# Fitting an antibody to the loops and strands of a DUF3168 domain-containing protein

A site built largely from loops and short stretches of strand poses a chemical problem. Nonpolar side chains lie among polar groups that water already satisfies, and a binder must compensate for the water it displaces. The target here, a DUF3168 domain-containing protein, presented such a surface to an antibody Fv.

Target sequence: MLSDYFAVEPKIVDLLTPNEGILVVNTPFSVDDMLQITNIAPALNVIYVGDRGVDSVGQGRANMVTQQWLIVLAVRDASSQLDQTSNIRKEADPLIRELLSKMQGFNPQVAGFRSFERVDAGVQIGSSSGFAYFPFLFEIKFIN

Starting design: VH: QVQLQESGPGLVKPSQTLSLTCSFSGFSLSTSYFMVGWIRQPSGKGLEWLAYIISGDDKYYNPSLKSRLTISKDTSKNQVSLKITSVTAADTAVYFCARNLTSPSSYWGQGTLVTVSS VL: DIQMTQSTSSLSASVGDRVTITCRASQRIGSHLAWYQQKPGKAVKLLIIYVSRLKSGVPSRFSGSGSGTDYTLTISSLQQEDFATYFCQQFYSLTITFGQGTKLEIK

Computed backbone of the complex, before any changes:
């Protein structure tokens, strides 16, 4: 029986905290909230963005629910000195590879939940207020 | 191995400016991501955060002391500095610098005692 | 500002005891909580960050737990070298604050 719909959030935070290049892991309520509060970088932002129902399994005996979690890497954008896009990507590359390696297939060990899978984002964030943002969408399924 | 060393004047007279310097070994301010802060501890009392500076030169100050504090970095000397203006006896404390207070890679210096006395 | 309260300022215990030190935040801080150890004349050392993550090299007898506003540091079998002052710290907000400390003394 699911007793905490957001039980996976602290598991994601715990998974991501030992990253040597990351200064902080945040849990903003939304992308807009993240954009307003970002001040320390490199940072990882763990954002619940919703769920979607999937078809009933076992001829309607159970419902599979898919939660969507957006993980956003924020790095400092020093582009005031000409176009520095290639330097931003060079700095972000090892952090992105570490993040994706940790999240893909991560089993949070929460009863009823399966494992995280990366899916196509469809979210565009770009740069804002001196930071560049790299969003990655993950899904996790559970039976309620 | 990351090491931080504070240096300061030891004794400062009231109304003067207290200047502190944190020197680093084992990492470079020019090539590393960092968050360096200053914390103080009056004798027999708790820890009070003063300021921090982040690798993009963003600076944050304790609001109760903000008007008297200036934090800065010198990447060529691998140093971070703090100035406190108009000191009083209440500023007598051990001053620590620390790296990455939000990260598992947090490290503190040994501290330096500053006494404000006429 | 987020105030951090350690209700016990000093605690007496013997080697081998299980010791629990508590910390309460004035508002929810989630997982943004760290524990530090300070001995006289020594550097302040990080023990635990993000509530339960031990820093590399910290003995497994140290553990942390809690959520929301209430947090604990536990030492499962106290050793001679563990007599020190312990501070909690929040980093949920831009302004970092510490608990006032709990001094662990030999009984």
């Amino acid at each position: 029986m699911l007793s905490d719909y957001f039980a996976v959030e602290p598991k994601i935070v715990d998974l991501l905290t030992p990253n040597e290049g990351i200064l902080v892991v945040n849990t903003p309520f939304s992308v807009d909230d993240m954009l307003q509060i970002t001040n320390i970088a490199p940072a990882l932002n763990v954002i619940y963005v919703g769920d979607r129902g999937v078809d009933s399994v076992g001829q309607g005996r159970a419902n599979m629910v898919t939660q969507q979690w957006l993980i956003v890497l924020a790095v400092r954008d020093a582009s005031s000195q000409l176009d520095q896009t290639s330097n931003i990507r060079k700095e972000a590359d090892p952090l992105i590879r570490e993040l994706l390696s940790k999240m893909q297939g991560f089993n949070p060990q929460v009863a009823g939940f399966r494992s995280f899978e990366r899916v196509d984002a469809g979210v565009q964030i770009g740069s804002s207020s001196g930071f560049a943002y790299f969003p990655f969408l993950f899904e996790i399924k559970f039976i309620n | 191995q990351v090491q931080l060393q504070e240096s300061g004047p030891g004794l400062v007279k009231p109304s003067q400016t207290l200047s502190l310097t944190c020197s680093f070994s084992g990492f470079s301010l020019s090539t590393s991501y960092f968050m360096v802060g200053w914390i103080r501890q009056p004798s027999g009392k708790g820890l009070e955060w003063l300021a921090y500076i982040i690798s993009g030169d963003d600076k944050y100050y304790n609001p109760s002391l903000k008007s008297r504090l200036t934090i800065s970095k010198d990447t060529s000397k691998n140093q971070v500095s703090l100035k406190i203006t108009s000191v009083t006896a209440a500023d007598t404390a051990v001053y620590f610098c620390a790296r990455n207070l939000t990260s598992p890679s947090s490290y503190w210096g040994q501290g330096t005692l500053v006494t404000v006395s006429s | 500002d987020i105030q951090m309260t350690q209700s016990t300022s000093s605690l007496s215990a013997s080697v081998g005891d299980r010791v629990t030190i508590t910390c309460r935040a004035s508002q929810r801080i989630g997982s943004h909580l760290a524990w530090y150890q300070q001995k006289p004349g020594k550097a302040v050392k990080l023990l635990i960050i993000y509530v339960s993550r031990l820093k590399s090299g910290v003995p497994s007898r140290f553990s942390g737990s809690g959520s929301g506003t209430d947090y604990t540091l536990t030492i499962s079998s106290l050793q001679q070298e563990d007599f020190a002052t312990y501070f909690c710290q929040q980093f949920y907000s831009l302004t970092i604050t510490f608990g006032q400390g709990t001094k662990l003394e030999i009984k």

All structures and changes in binding described here were computed, and none was measured. Antibody residues are marked HC (heavy chain) or LC (light chain) and numbered sequentially along each chain. Each candidate was made from, and compared with, the best design so far, called the reference.

## HC G56N and HC Y60I

The first candidate combined HC G56N with HC Y60I and was predicted to bind more weakly than the starting design. Both CDR-H2 residues had made only marginal contact, the glycine with target R76 and the tyrosine with target N39. The candidate could not be placed reliably on the target, and such light contacts did not explain the loss. Both mutations were dropped.

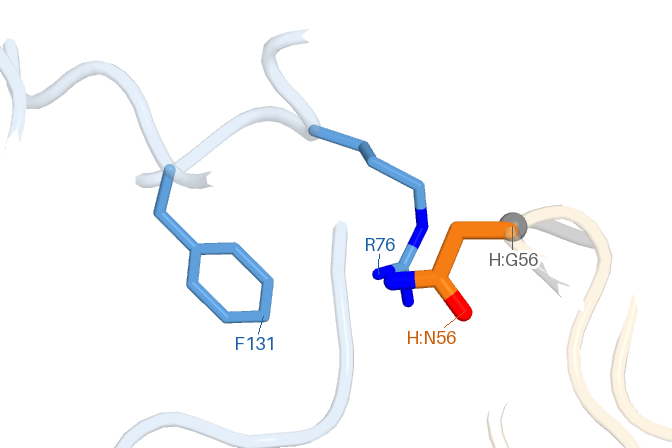
HC G56N is overlaid on the reference pose near target R76 and F131, with the old residue gray, the new one orange and the target residues blue. Each close-up shows one of several predicted models, with close polar atoms joined by dashes; the text follows the consensus of the predictions, so the two can differ.

## HC Y33W and LC H32D

Pairing HC Y33W with LC H32D was expected to reduce affinity, so the reference stood. HC Y33 had rested against target P42 and E91, while LC H32 hydrogen-bonded to the backbone of target V25 and lay against N26. No dependable pose emerged. Either the larger indole or a negative charge near the target backbone could have been responsible.

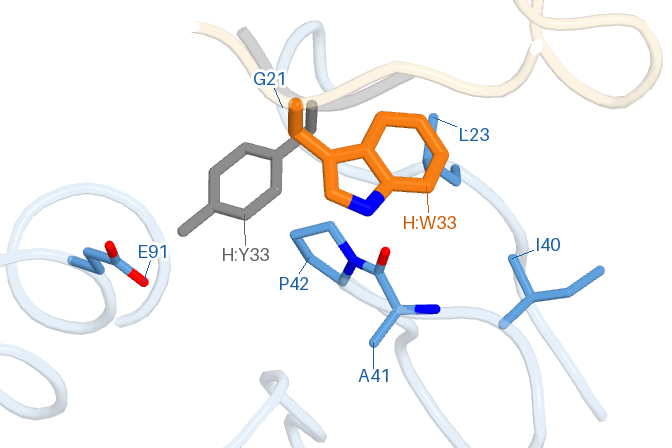
HC Y33W is overlaid on the reference pose among target G21, L23, I40, A41, P42 and E91.

## HC M35D

HC M35D was computed to be unfavorable and was not kept. This CDR-H1 methionine had made nonpolar contact with target I40. Although the new arrangement was uncertain, a carboxylate beside isoleucine would probably lose hydration without gaining a polar partner.

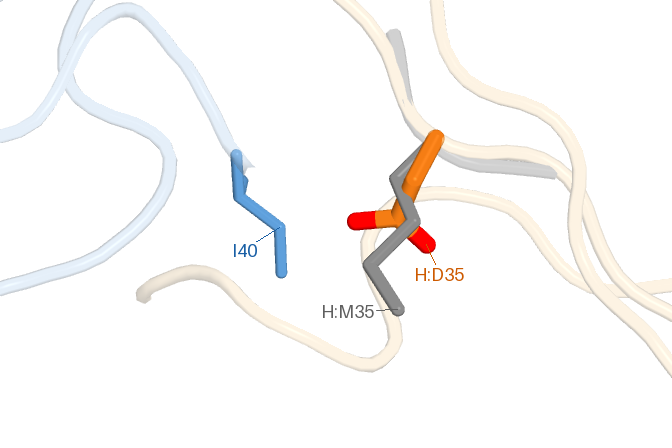
HC M35D is superimposed on the reference pose beside target I40.

## LC L94S

With LC L94S, the antibody was predicted to bind more tightly, and this candidate became the reference. The CDR-L3 leucine had packed against target N39, whereas serine only grazed it. Reduced contact did not itself explain the gain, but a small polar residue may have suited the neighboring amide better than a bulky hydrocarbon.

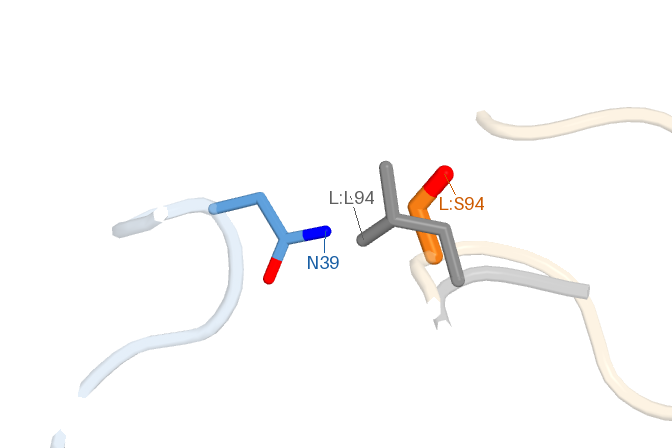
LC L94S is shown beside target N39.

## HC N100Y and LC Y50F

Together, HC N100Y and LC Y50F were expected to reduce affinity greatly, and neither was retained. HC N100 had scarcely reached target L23. LC Y50 had covered target T17 and V25 and hydrogen-bonded to the V25 backbone. Phenylalanine lacks the hydroxyl for that bond, but with a second mutation present and no trustworthy pose, its share of the loss was unknown.

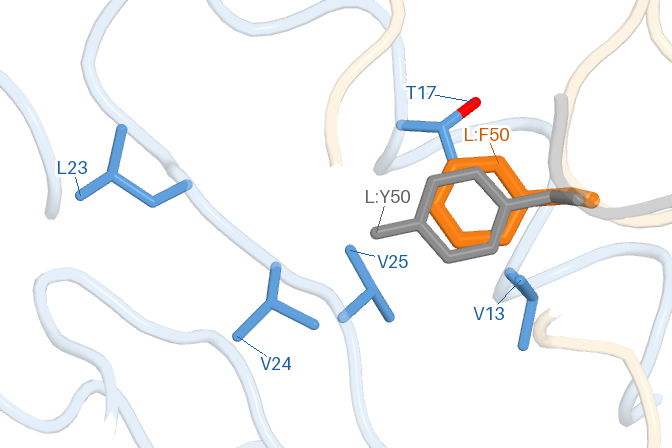
LC Y50F is overlaid on the reference pose with target V13, T17, L23, V24 and V25.

## HC Y33S and LC Y50L

The candidate carrying HC Y33S and LC Y50L was predicted to bind far more weakly and was set aside. In the current reference, HC Y33 lay against target P42 and L95 and hydrogen-bonded to the E91 backbone. Serine would probably fall short of these partners, and leucine could not reproduce the bond from LC Y50 to target V25. The new contacts were unresolved, and the two effects could not be separated.

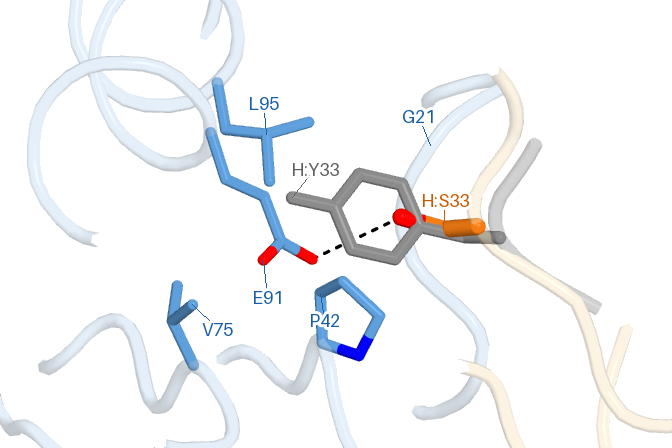
HC Y33S is shown with target G21, P42, V75, E91 and L95.

## HC N100Y

On its own, HC N100Y was computed to be strongly unfavorable, leaving the reference unchanged. The CDR-H3 asparagine had only brushed target L23, so lost contact was an unlikely cause. Tyrosine may have crowded the interface or distorted the loop, although no reliable structure showed this. The mutation could have sufficed to explain the earlier loss alongside LC Y50F.

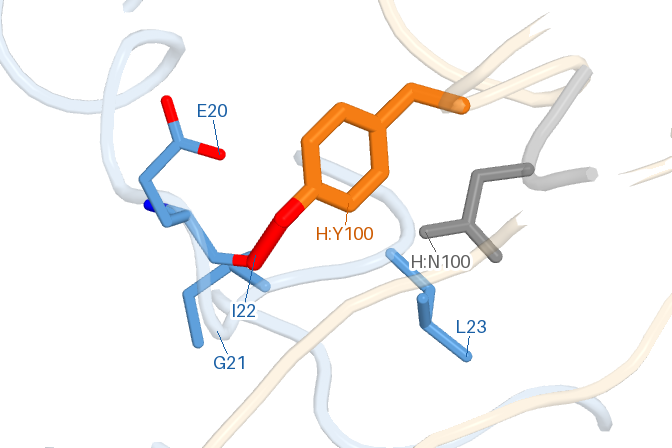
HC N100Y is shown near target E20, G21, I22 and L23.

## HC T102I

Much weaker binding was predicted for HC T102I, which was discarded. This CDR-H3 threonine had hydrogen-bonded to the backbone of target L23 while packing against V24. The candidate's pose was uncertain, but isoleucine keeps threonine's branching while replacing its hydroxyl with a larger, nonpolar group. It probably left the target backbone without a partner.

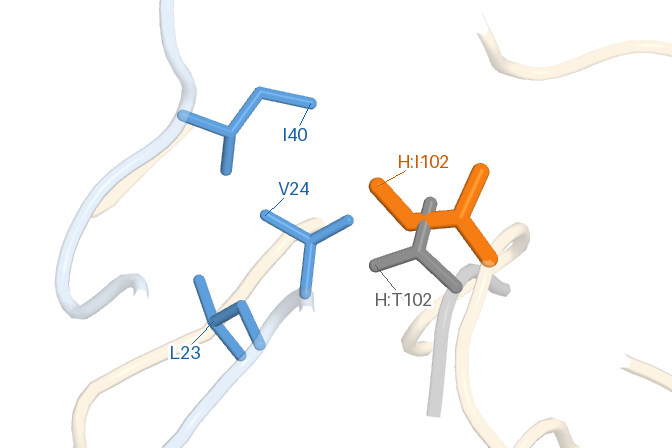
HC T102I is shown with target L23, V24 and I40.

## HC N100M and HC T102I

Combining HC N100M with HC T102I was also expected to reduce affinity sharply, and the reference was kept. The hydroxyl that bonded to target L23 was again absent, and no credible complex was obtained. Methionine did not rescue the isoleucine mutation, though its own effect remained unknown.

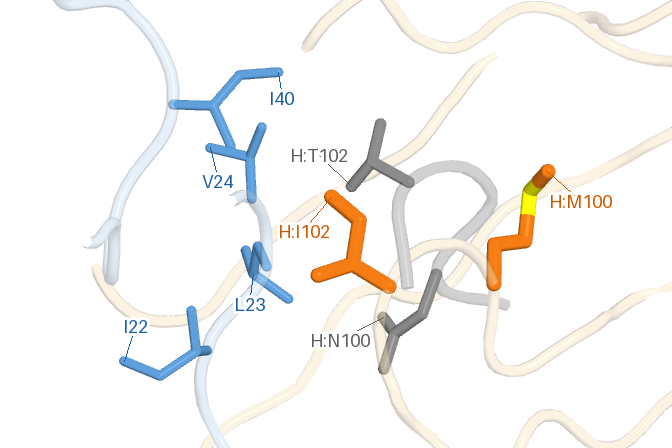
HC N100M and HC T102I are shown with target I22, L23, V24 and I40.

## HC T102L

HC T102L was computed to be highly unfavorable and was not carried forward. Like isoleucine, leucine gave no well-defined pose and had no side-chain group able to bond to the target L23 backbone. Similar results from differently branched hydrocarbons suggested that this position needed threonine's hydroxyl, its small size, or both.

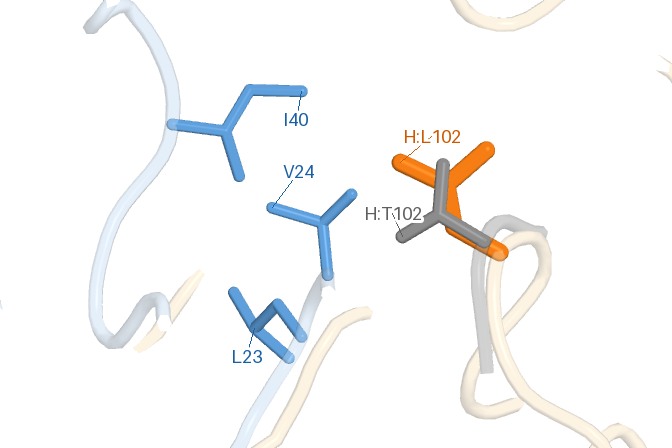
HC T102L is shown with target L23, V24 and I40.

## HC Y33W and LC S31N

A candidate with HC Y33W and LC S31N was predicted to bind much more weakly and was rejected. LC S31 had made only glancing contact with target V13, whereas HC Y33 supplied both packing and a hydrogen bond. Tryptophan, common to two unfavorable pairs, was therefore the likelier cause, but it was never tested alone and its contacts could not be established.

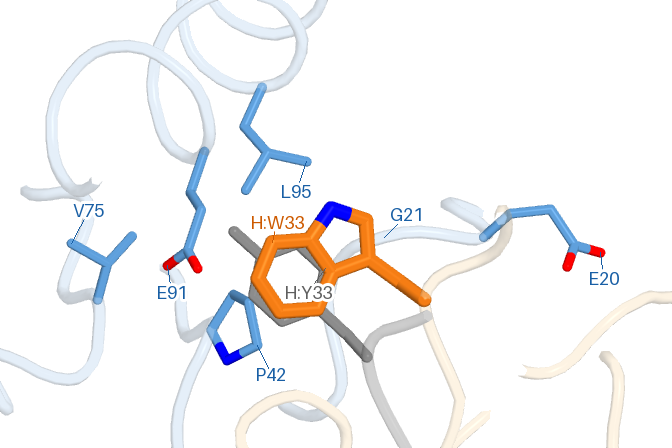
HC Y33W is shown among target E20, G21, P42, V75, E91 and L95.

## LC H32N

LC H32N was expected to enhance affinity greatly, and it joined LC L94S in the new reference. Histidine had bonded to the target V25 backbone and leaned on N26, whereas asparagine hydrogen-bonded to N26 itself. Elsewhere, HC Y33 gained packing against target L23 and E91 and a bond to the E91 side chain.

A compact, neutral amide can both donate and accept hydrogen bonds, which plausibly suited target N26. The aspartate tried earlier had a similar shape but was charged and lacked a side-chain donor, although its accompanying mutation clouded the comparison.

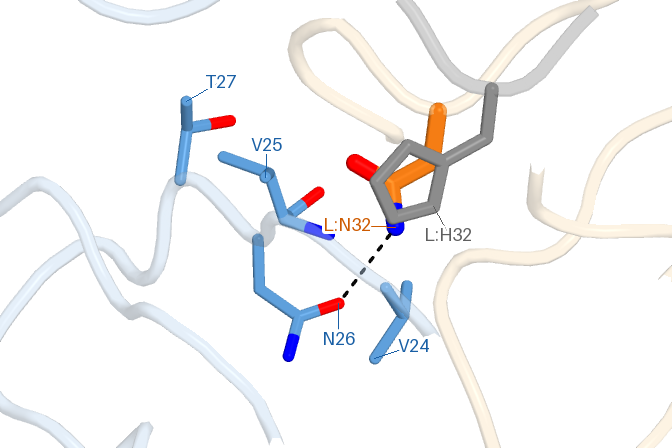
LC H32N is shown beside target V24, V25, N26 and T27.

## HC Y52F

HC Y52F left predicted affinity essentially unchanged and was not adopted. Phenylalanine preserved the packing against target I40 but gave up the hydrogen bond to N39. HC Y33 also lost its contacts with target P42 and E91. In exchange, HC Y60 met target R76, LC S31 bonded to target T27, and LC N32 bonded to the target V25 backbone. These shifts may have offset one another.

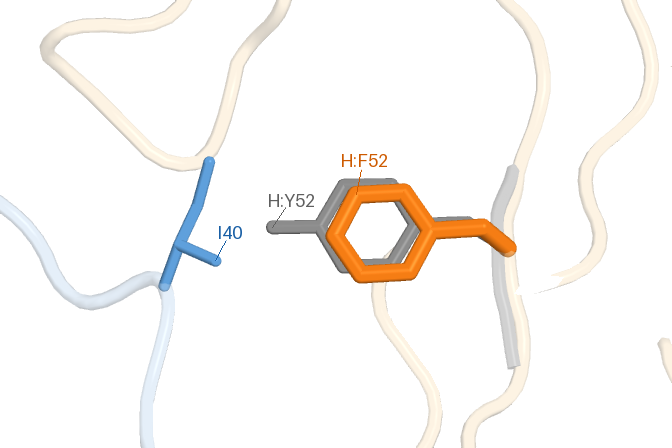
HC Y52F is shown beside target I40, with the reference laid onto the candidate's pose.

## LC S93G and LC S94G

The pair LC S93G and LC S94G was computed to be favorable and was taken into the reference. LC S93 had hardly touched target N39, but the backbone of LC G93 hydrogen-bonded to target N26 and to the backbones of N39 and I40. LC S94, which by then rested against target N39, gave way to a glycine that only skimmed N26, N39 and I40.

LC S31 also gained a bond to target E9 and packing against T27, while HC Y33 traded its packing against target L23 and P42 and its bond to E91 for contact with E20. Glycine's small size and conformational freedom may have let CDR-L3 approach more closely, though neither mutation could be credited alone.

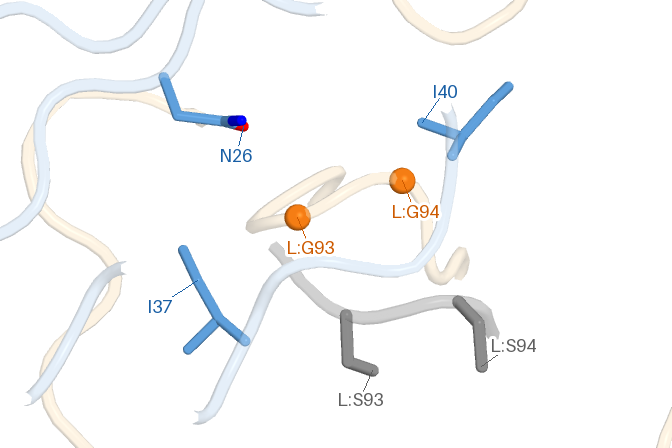
LC S93G and LC S94G are shown with target N26, I37 and I40, with the reference laid onto the candidate's pose.

## The design carrying LC H32N, S93G and L94G

This last reference was the best design overall. Its HC was unchanged, its interface was modelled with confidence, and it was predicted to bind far more tightly than the starting design.

Final design: VH: QVQLQESGPGLVKPSQTLSLTCSFSGFSLSTSYFMVGWIRQPSGKGLEWLAYIISGDDKYYNPSLKSRLTISKDTSKNQVSLKITSVTAADTAVYFCARNLTSPSSYWGQGTLVTVSS VL: DIQMTQSTSSLSASVGDRVTITCRASQRIGSNLAWYQQKPGKAVKLLIIYVSRLKSGVPSRFSGSGSGTDYTLTISSLQQEDFATYFCQQFYGGTITFGQGTKLEIK

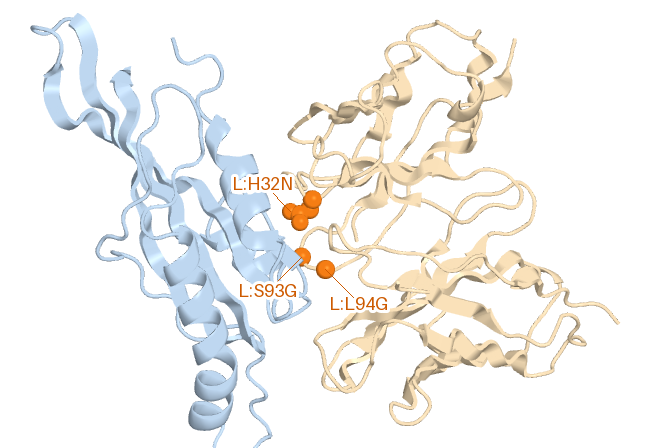
The final complex is shown with the target pale blue, the antibody pale orange and the side chains that differ from the start as orange spheres.

## What this target asked of a binder

The predictions favored hydrogen-bonding partners along target L23 to T27: a small hydroxyl-bearing residue at HC 102 and a neutral amide at LC 32, accompanied in the model by the ring and hydroxyl of LC Y50. They also favored glycines together at LC 93 and 94, where the antibody backbone met target N26, N39 and I40.

Around this core, an aromatic ring at HC 52 covered target I40, with its hydroxyl apparently dispensable. Salt bridges joined HC D58 to target R76 and LC R53 to target D14, although neither was tested by mutation.

The predictions disfavored larger aliphatic residues at HC 102, a bulky ring at HC 100, a carboxylate at HC 35 and leucine at LC 94. They also supported keeping HC Y33 and LC Y50, with less certainty because those residues were only ever changed alongside another.